The surface covered by the binder was formed mostly by helices and adjoining loops, with exposed hydrophobic side chains lying among charged ones. It belonged to a VapC family toxin from a gammaproteobacterial type II toxin-antitoxin system, and the binder was a nanobody, numbered here sequentially along its chain. All structures and binding outcomes below were computed rather than measured.

Target sequence: MTKVFLLDTHTFLWMVSDDVRLKAAEKHIMNAEQLYLSMASWWEIAIKINIGKSSYDYAELLTIAKKMHLDFLPITPQHGQTLLTLPFIHRDPFDRMLVAQAISEQIPLLTHDQTLTSYSSFVILF

Starting nanobody: QVQLVESGGGLVQAEGSLRLSCLVSGDTSLALHLGWYRQAPGKQREFVARIDFFDRTEYADSVRGRFTISKDNSKKTLYLQMGSLQPEDTAVYYCRLSALRTYWGQGTQVTVSS

Folding the sequences together gives this model.
Amino acid sequence: MTKVFLLDTHTFLWMVSDDVRLKAAEKHIMNAEQLYLSMASWWEIAIKINIGKSSYDYAELLTIAKKMHLDFLPITPQHGQTLLTLPFIHRDPFDRMLVAQAISEQIPLLTHDQTLTSYSSFVILF
Amino acid sequence: QVQLVESGGGLVQAEGSLRLSCLVSGDTSLALHLGWYRQAPGKQREFVARIDFFDRTEYADSVRGRFTISKDNSKKTLYLQMGSLQPEDTAVYYCRLSALRTYWGQGTQVTVSS
């Protein structure tokens, strides 16, 4: 049973908002020993708040992530090198970095986005 | 572990009021949301109201303006003040705590007679 996951950005935000779509992920999250949230996700969130596409408060999200004991996964040069190996299945640079990090760190990426499953067996659809 | 125990249900006439309580015990350090759900006979459990970590509230359209959710952290208690009750509000009401895991109470019956 997998005990470590990398969360995609939407999954984290659904935990914050108590979104019903998270129900399908409960069995993975409930048994996890460690959950990661990427700095790529924090960058995406900050950009969306800054340009008015998200109404979340950044400081509140940080407080919640700390309360949930999420570990923050930094972006490294190895993650960039792994990104270069990905096919262009879609164009979202934040999702592509998450996939690259999942592959490079050998940590399953937990997502509701079916498109990402084509990249790697490290992508776990819920 | 977390335990949720509801109380305050009962029989009330239409247009009446009830206040439900939910006593929360155990390790709640990871709790993000507290809420109320209800289930009428033969129907699926439905959302009623929720309050988040920052005390922001959300209500189902069917209860907005009639019900008020609140919490008292010192008493570890979640409340649902229900006003202008109608027979359609008859259900078992469940307290829910969500974090990395979801916890439910045993439920309390509310019956609204016409």

Each step mutated the best nanobody so far, termed the template, and was compared with it.

The first step introduced R101Y in CDR3, and its predicted effect on binding was neutral. Arginine had packed against target M30 and hydrogen-bonded to its backbone. Tyrosine kept only the packing, suggesting that the bond was dispensable. The template was unchanged.

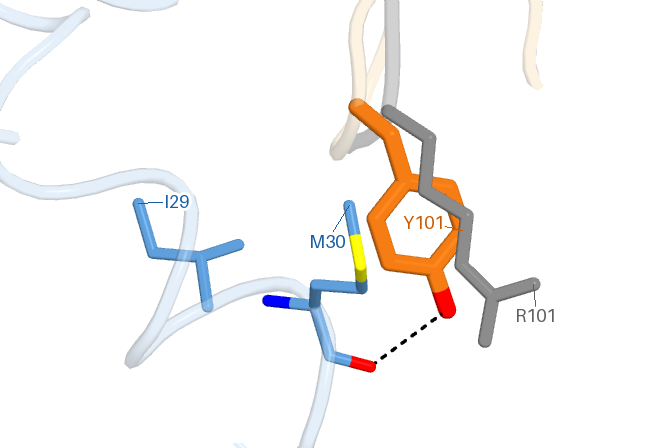
R101Y beside target I29 and M30, with the old side chain gray, the new one orange and target residues blue. In every panel, a dashed line is a polar contact in that particular model; the text counts only contacts that most of the models share.

When S29A in CDR1 and F54R in CDR2 were assessed, the model greatly underperformed the template and had no reliable placement. S29 had bonded to target K67 through its backbone, which alanine retains. F54 had rested on the target helix bearing E60, T63 and I64, where flexible, charged arginine may have been a poor substitute for a flat ring.

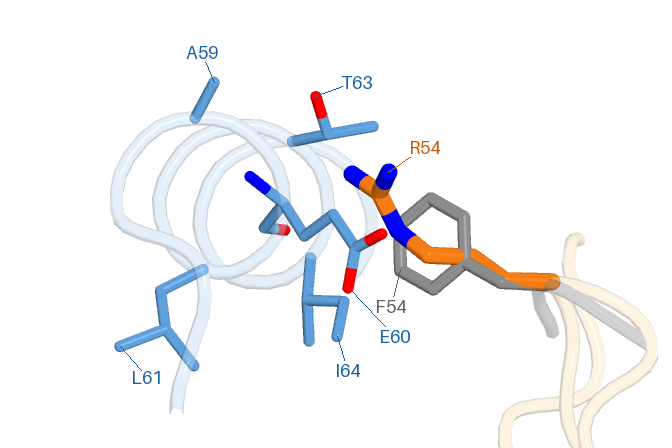
F54R overlaid on the earlier pose, near target E60, T63 and I64.

With H33N in CDR1 and S98G in CDR3, the nanobody was likely a far poorer binder. H33 had bonded to the backbone of target V16 and lain against D18, to which S98 also bonded. A shorter side chain and a missing hydroxyl could both have weakened this polar cluster, and no convincing complex emerged.

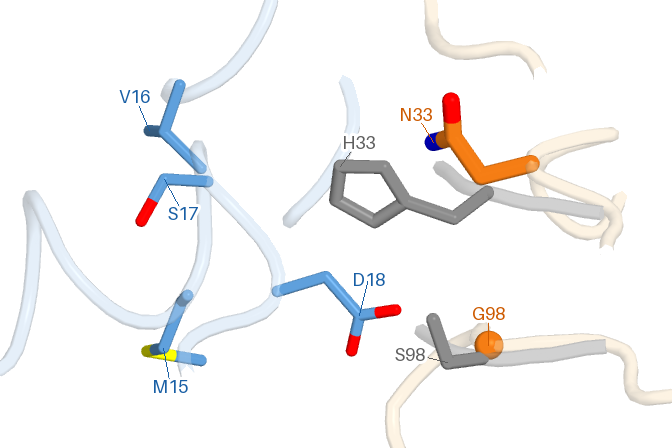
H33N and S98G overlaid on the earlier pose, near target V16 and D18.

According to the prediction, F53R and F54D in CDR2 made the binder much worse at holding the target, leaving its position uncertain. The rings had covered target K67 and the neighboring E60, T63 and I64. Arginine near K67 and aspartate near E60 would each have faced a like charge.

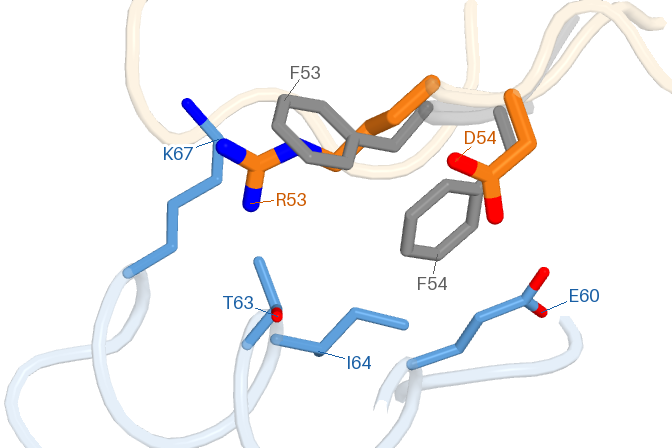
F53R and F54D overlaid on the earlier pose, near target E60, I64 and K67.

It seemed that T28G in CDR1 with T102S in CDR3 lowered the predicted affinity. T28 had only grazed target K67, while T102 had bonded to E26, as serine in principle could. The variant was not reliably placed, and these contacts did not explain why.

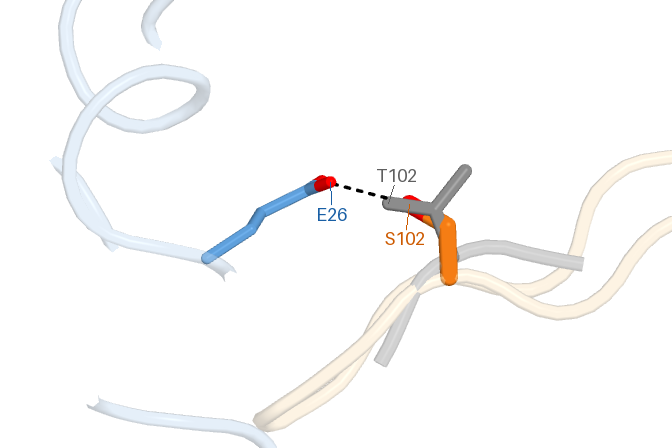
T102S beside target E26.

The computed effect of F54Y with S98P was strongly negative, and the binding mode was unresolved. Tyrosine added a hydroxyl to the ring that had lain on target T63 and I64. Proline removed the hydroxyl that had bonded to target D18 and would also have constrained CDR3. Either could have been responsible.

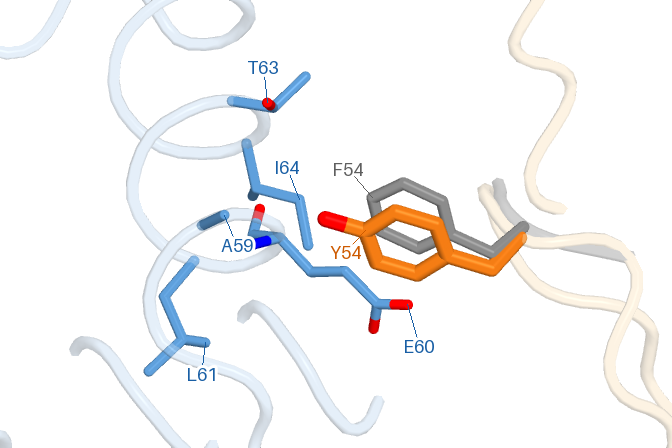
F54Y overlaid on the earlier pose, near target E60, T63 and I64.

F53I and L100W were assessed next, and the variant outperformed the template in the prediction. Isoleucine packed on target K67 as phenylalanine had. In CDR3, leucine had packed on target I29, whereas tryptophan also reached M15, Q34 and L35. R101 gained a bond to the backbone of target A32, and T102 lost its bond to E26. The large indole plausibly filled a hydrophobic area better, although it was not tested alone. Both mutations were carried forward.

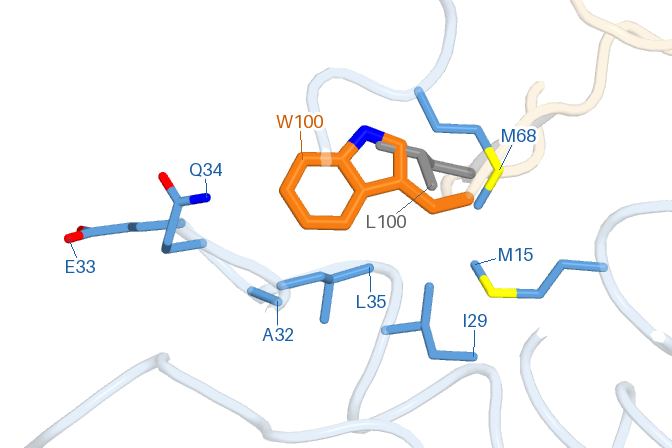
L100W among target M15, I29, Q34 and L35.

L32N in CDR1 with F54L gave what was likely a much weaker binder, with no dependable pose. L32 had nestled against target I64, K67 and M68, a largely nonpolar setting unsuited to an amide. Leucine at 54 remained hydrophobic but lacked the ring's broad face.

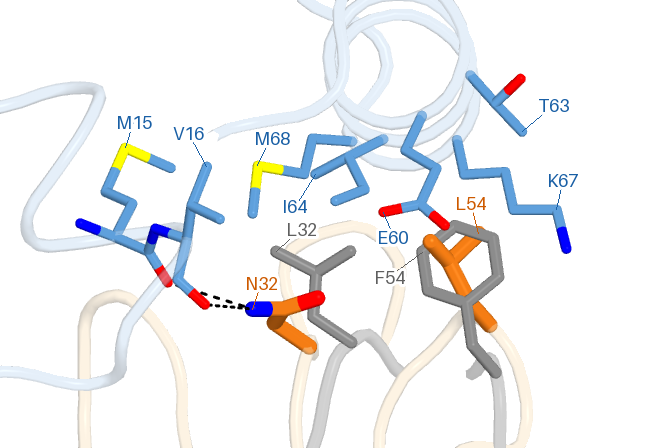
L32N and F54L near target T63, I64, K67 and M68.

By the prediction, H33W with R50H in CDR2 left the binder far less able to hold the target, and it could not be placed with confidence. R50 had formed a salt bridge with target D18, which shorter, mostly neutral histidine was unlikely to preserve. Tryptophan may have crowded the space that H33 had occupied by target V16 and D18.

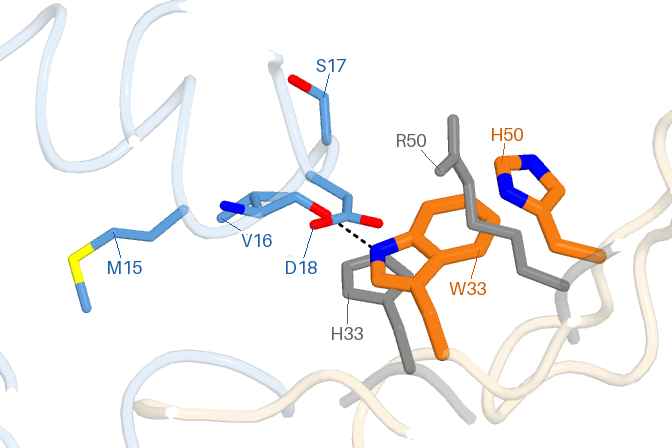
H33W and R50H near target V16 and D18.

S29K with R50N appeared to leave the modelled affinity far lower, with the arrangement of the complex in doubt. S29 had only brushed target K67 and H69, and lysine would have brought another positive charge there. Asparagine could not have kept the salt bridge from R50 to target D18.

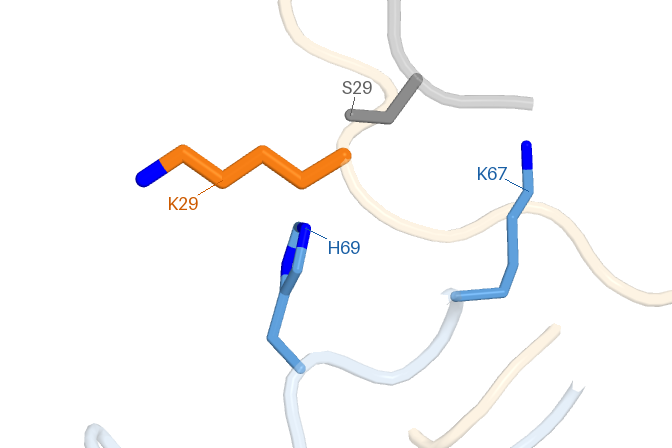
S29K overlaid on the earlier pose, near target K67 and H69.

The predicted effect of F54V with R101L was sharply negative, and no clear pose was found. Valine offered less surface than the ring to target T63 and I64. Leucine could not reproduce arginine's bonds to the backbone of target M30 and A32, although the first step had suggested that the M30 bond mattered little.

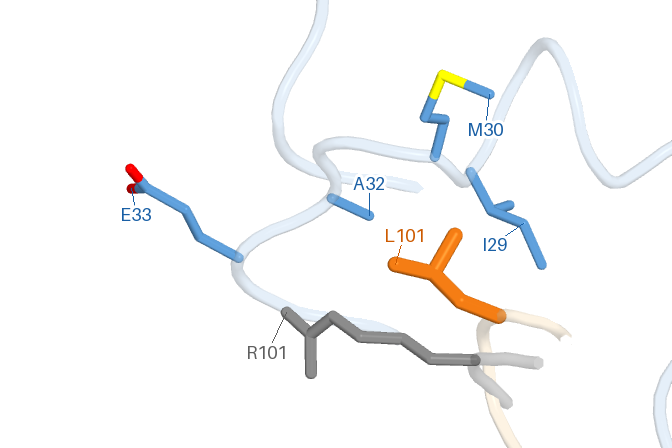
R101L near target M30 and A32.

On assessment, a variant with A31L in CDR1 and S98R fell far below the template in predicted binding. In the template, A31 and S98 made only slight contact with target K67 and D18, respectively. Both replacements were larger and may not have fitted, despite the charge match between arginine and D18, but the model was too uncertain to show this.

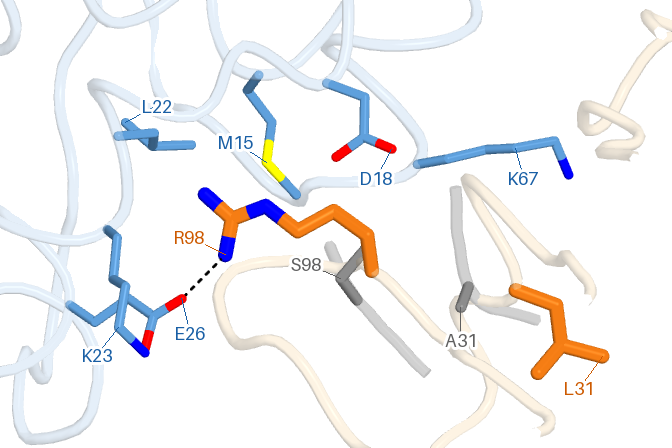
S98R and A31L near target D18, E26 and K67.

F54H with W100L produced a likely far poorer binder that had no settled position. The reversion gave up the indole that had spanned target M15, I29, Q34 and L35. Because leucine had supported a complex in the starting design, the more polar ring facing target T63 and I64 probably contributed too.

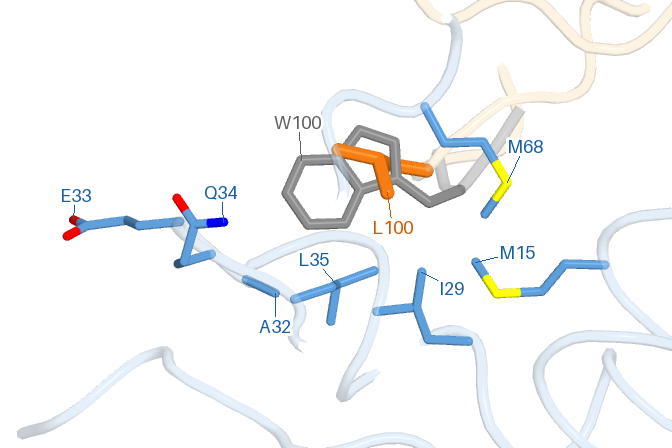
W100L overlaid on the earlier pose, among target M15, I29, Q34 and L35.

According to the prediction, E58D in CDR2 with R101Y made the binder better at holding the target. Neither acid at 58 made a persistent contact. Tyrosine gave up arginine's bonds to the backbone of target M30 and A32 and packed on E26 and M30. Meanwhile, W100 packed on target M68 and bonded to its backbone, and T102 regained its bond to E26. As R101Y had been neutral earlier, the gain may have depended on E58D or on the altered template. Both mutations were retained.

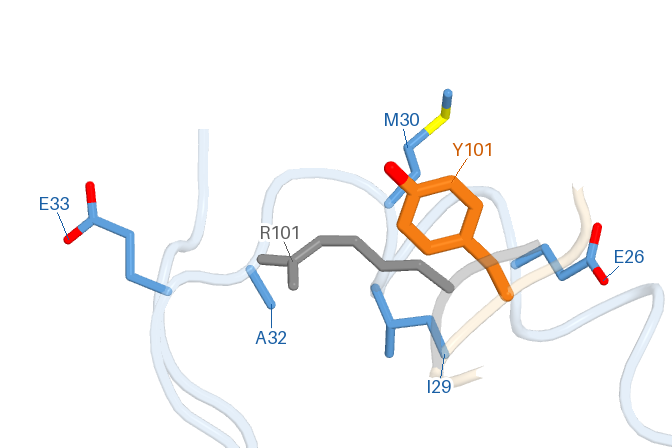
R101Y beside target E26, I29 and M30.

It seemed that D52N, alone in CDR2, raised the predicted affinity. Neither side chain touched the target consistently, so the effect was presumably indirect, perhaps through loop shape or the removal of a negative charge facing a partly acidic surface. L32 now packed on target M15, H33 bonded to the M15 backbone, and S98 bonded to D18 again. L30 lost its packing on target H69, and W100 its packing on A32 and E33. This variant became the template.

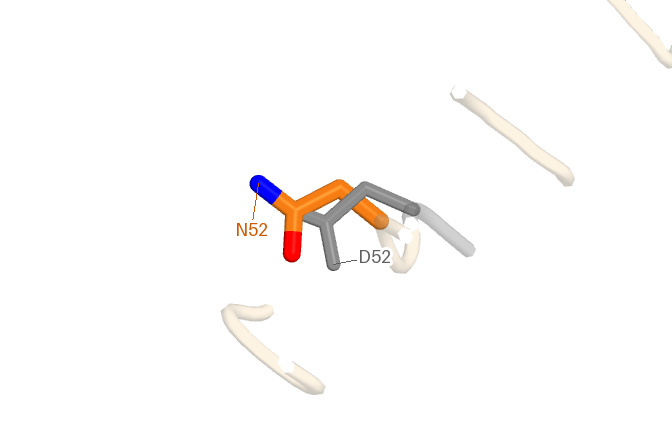
D52N, with no target residue near enough to be drawn.

The modelled effect of Y101A with T102N was strongly negative. Y101 had come to cover target I29 and M30, whereas alanine packed only on M30. Asparagine bonded to target E26, which T102 now merely skimmed, but L32 and H33 lost their contacts with target M15, and A99 its packing on M68. The new bonding apparently could not offset these losses.

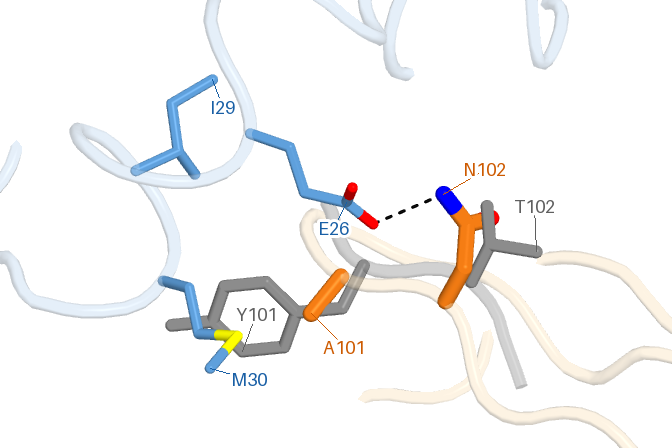
Y101A and T102N beside target E26, I29 and M30.

When Y101N and T102I were assessed, the model again greatly underperformed the template. Asparagine scarcely reached target M30, while isoleucine packed on E26. H33 gained packing on target V16, and W100 on E33 and Q34, yet the same M15 and M68 contacts disappeared. A large side chain at 101 may have helped to seat the whole nanobody.

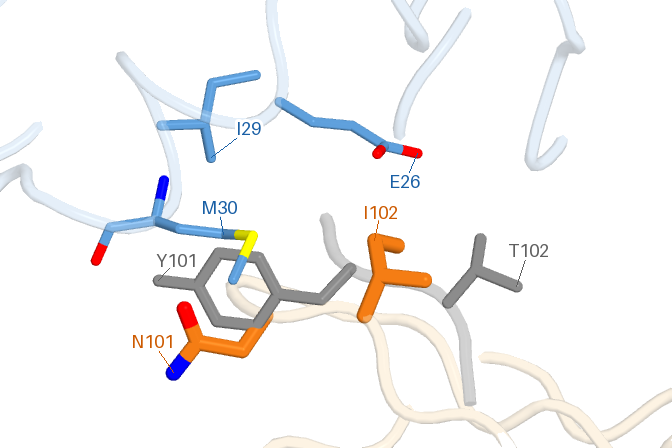
Y101N and T102I beside target E26, I29 and M30.

With L32R and T102G, the nanobody was likely a far poorer binder and lacked a credible pose. L32 had sat among target M15, I64, K67 and M68, where arginine would have put a charge into nonpolar surroundings beside a lysine. Glycine removed only a light contact with target E26, though it may have loosened CDR3.

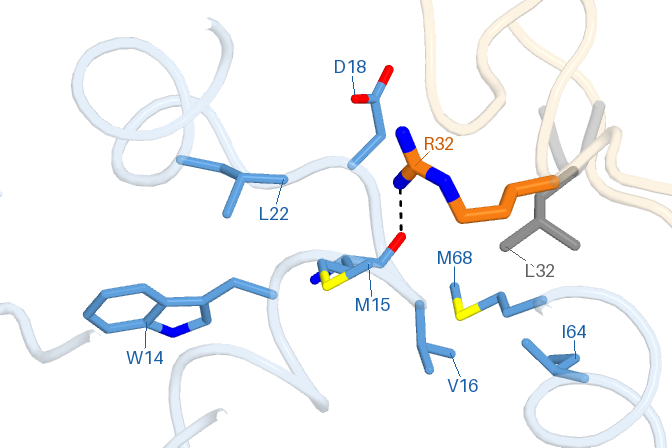
L32R near target M15, I64 and M68.

The best design was therefore the template carrying D52N, F53I, E58D, L100W and R101Y. It was predicted to bind far better than the starting nanobody, with a confidently modelled interface.

Final nanobody: QVQLVESGGGLVQAEGSLRLSCLVSGDTSLALHLGWYRQAPGKQREFVARINIFDRTDYADSVRGRFTISKDNSKKTLYLQMGSLQPEDTAVYYCRLSAWYTYWGQGTQVTVSS

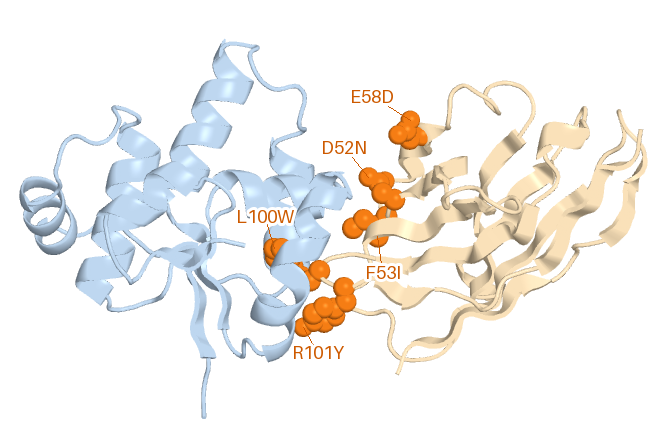
The final complex, with the target pale blue, the binder pale orange and side chains that differ from the start as orange spheres.

Overall, the predictions favored hydrophobic coverage around a polar anchor, although most mutations were tested in pairs and individual roles remained inferences. In the best model, binder W100 spread over target L7, M15, L22, I29, L35 and M68, while Y101 covered I29 and M30. Binder L32 supplied an aliphatic side chain to target M15, I64, K67 and M68, and F54 a nonpolar ring to E60, T63 and I64. Isoleucine sufficed at 53, and neutral asparagine was preferred to aspartate at 52.

The anchor was target D18, met by salt bridges from binder R50 and R96 and a hydrogen bond from the small S98. Nearby, binder H33 bonded to the backbone of target M15 and V16, while farther along the interface R56 paired with target E60. The predictions disfavored variants that made binder position 32 polar, replaced F54 even conservatively, shrank 100 or 101, or disturbed H33, R50 or S98.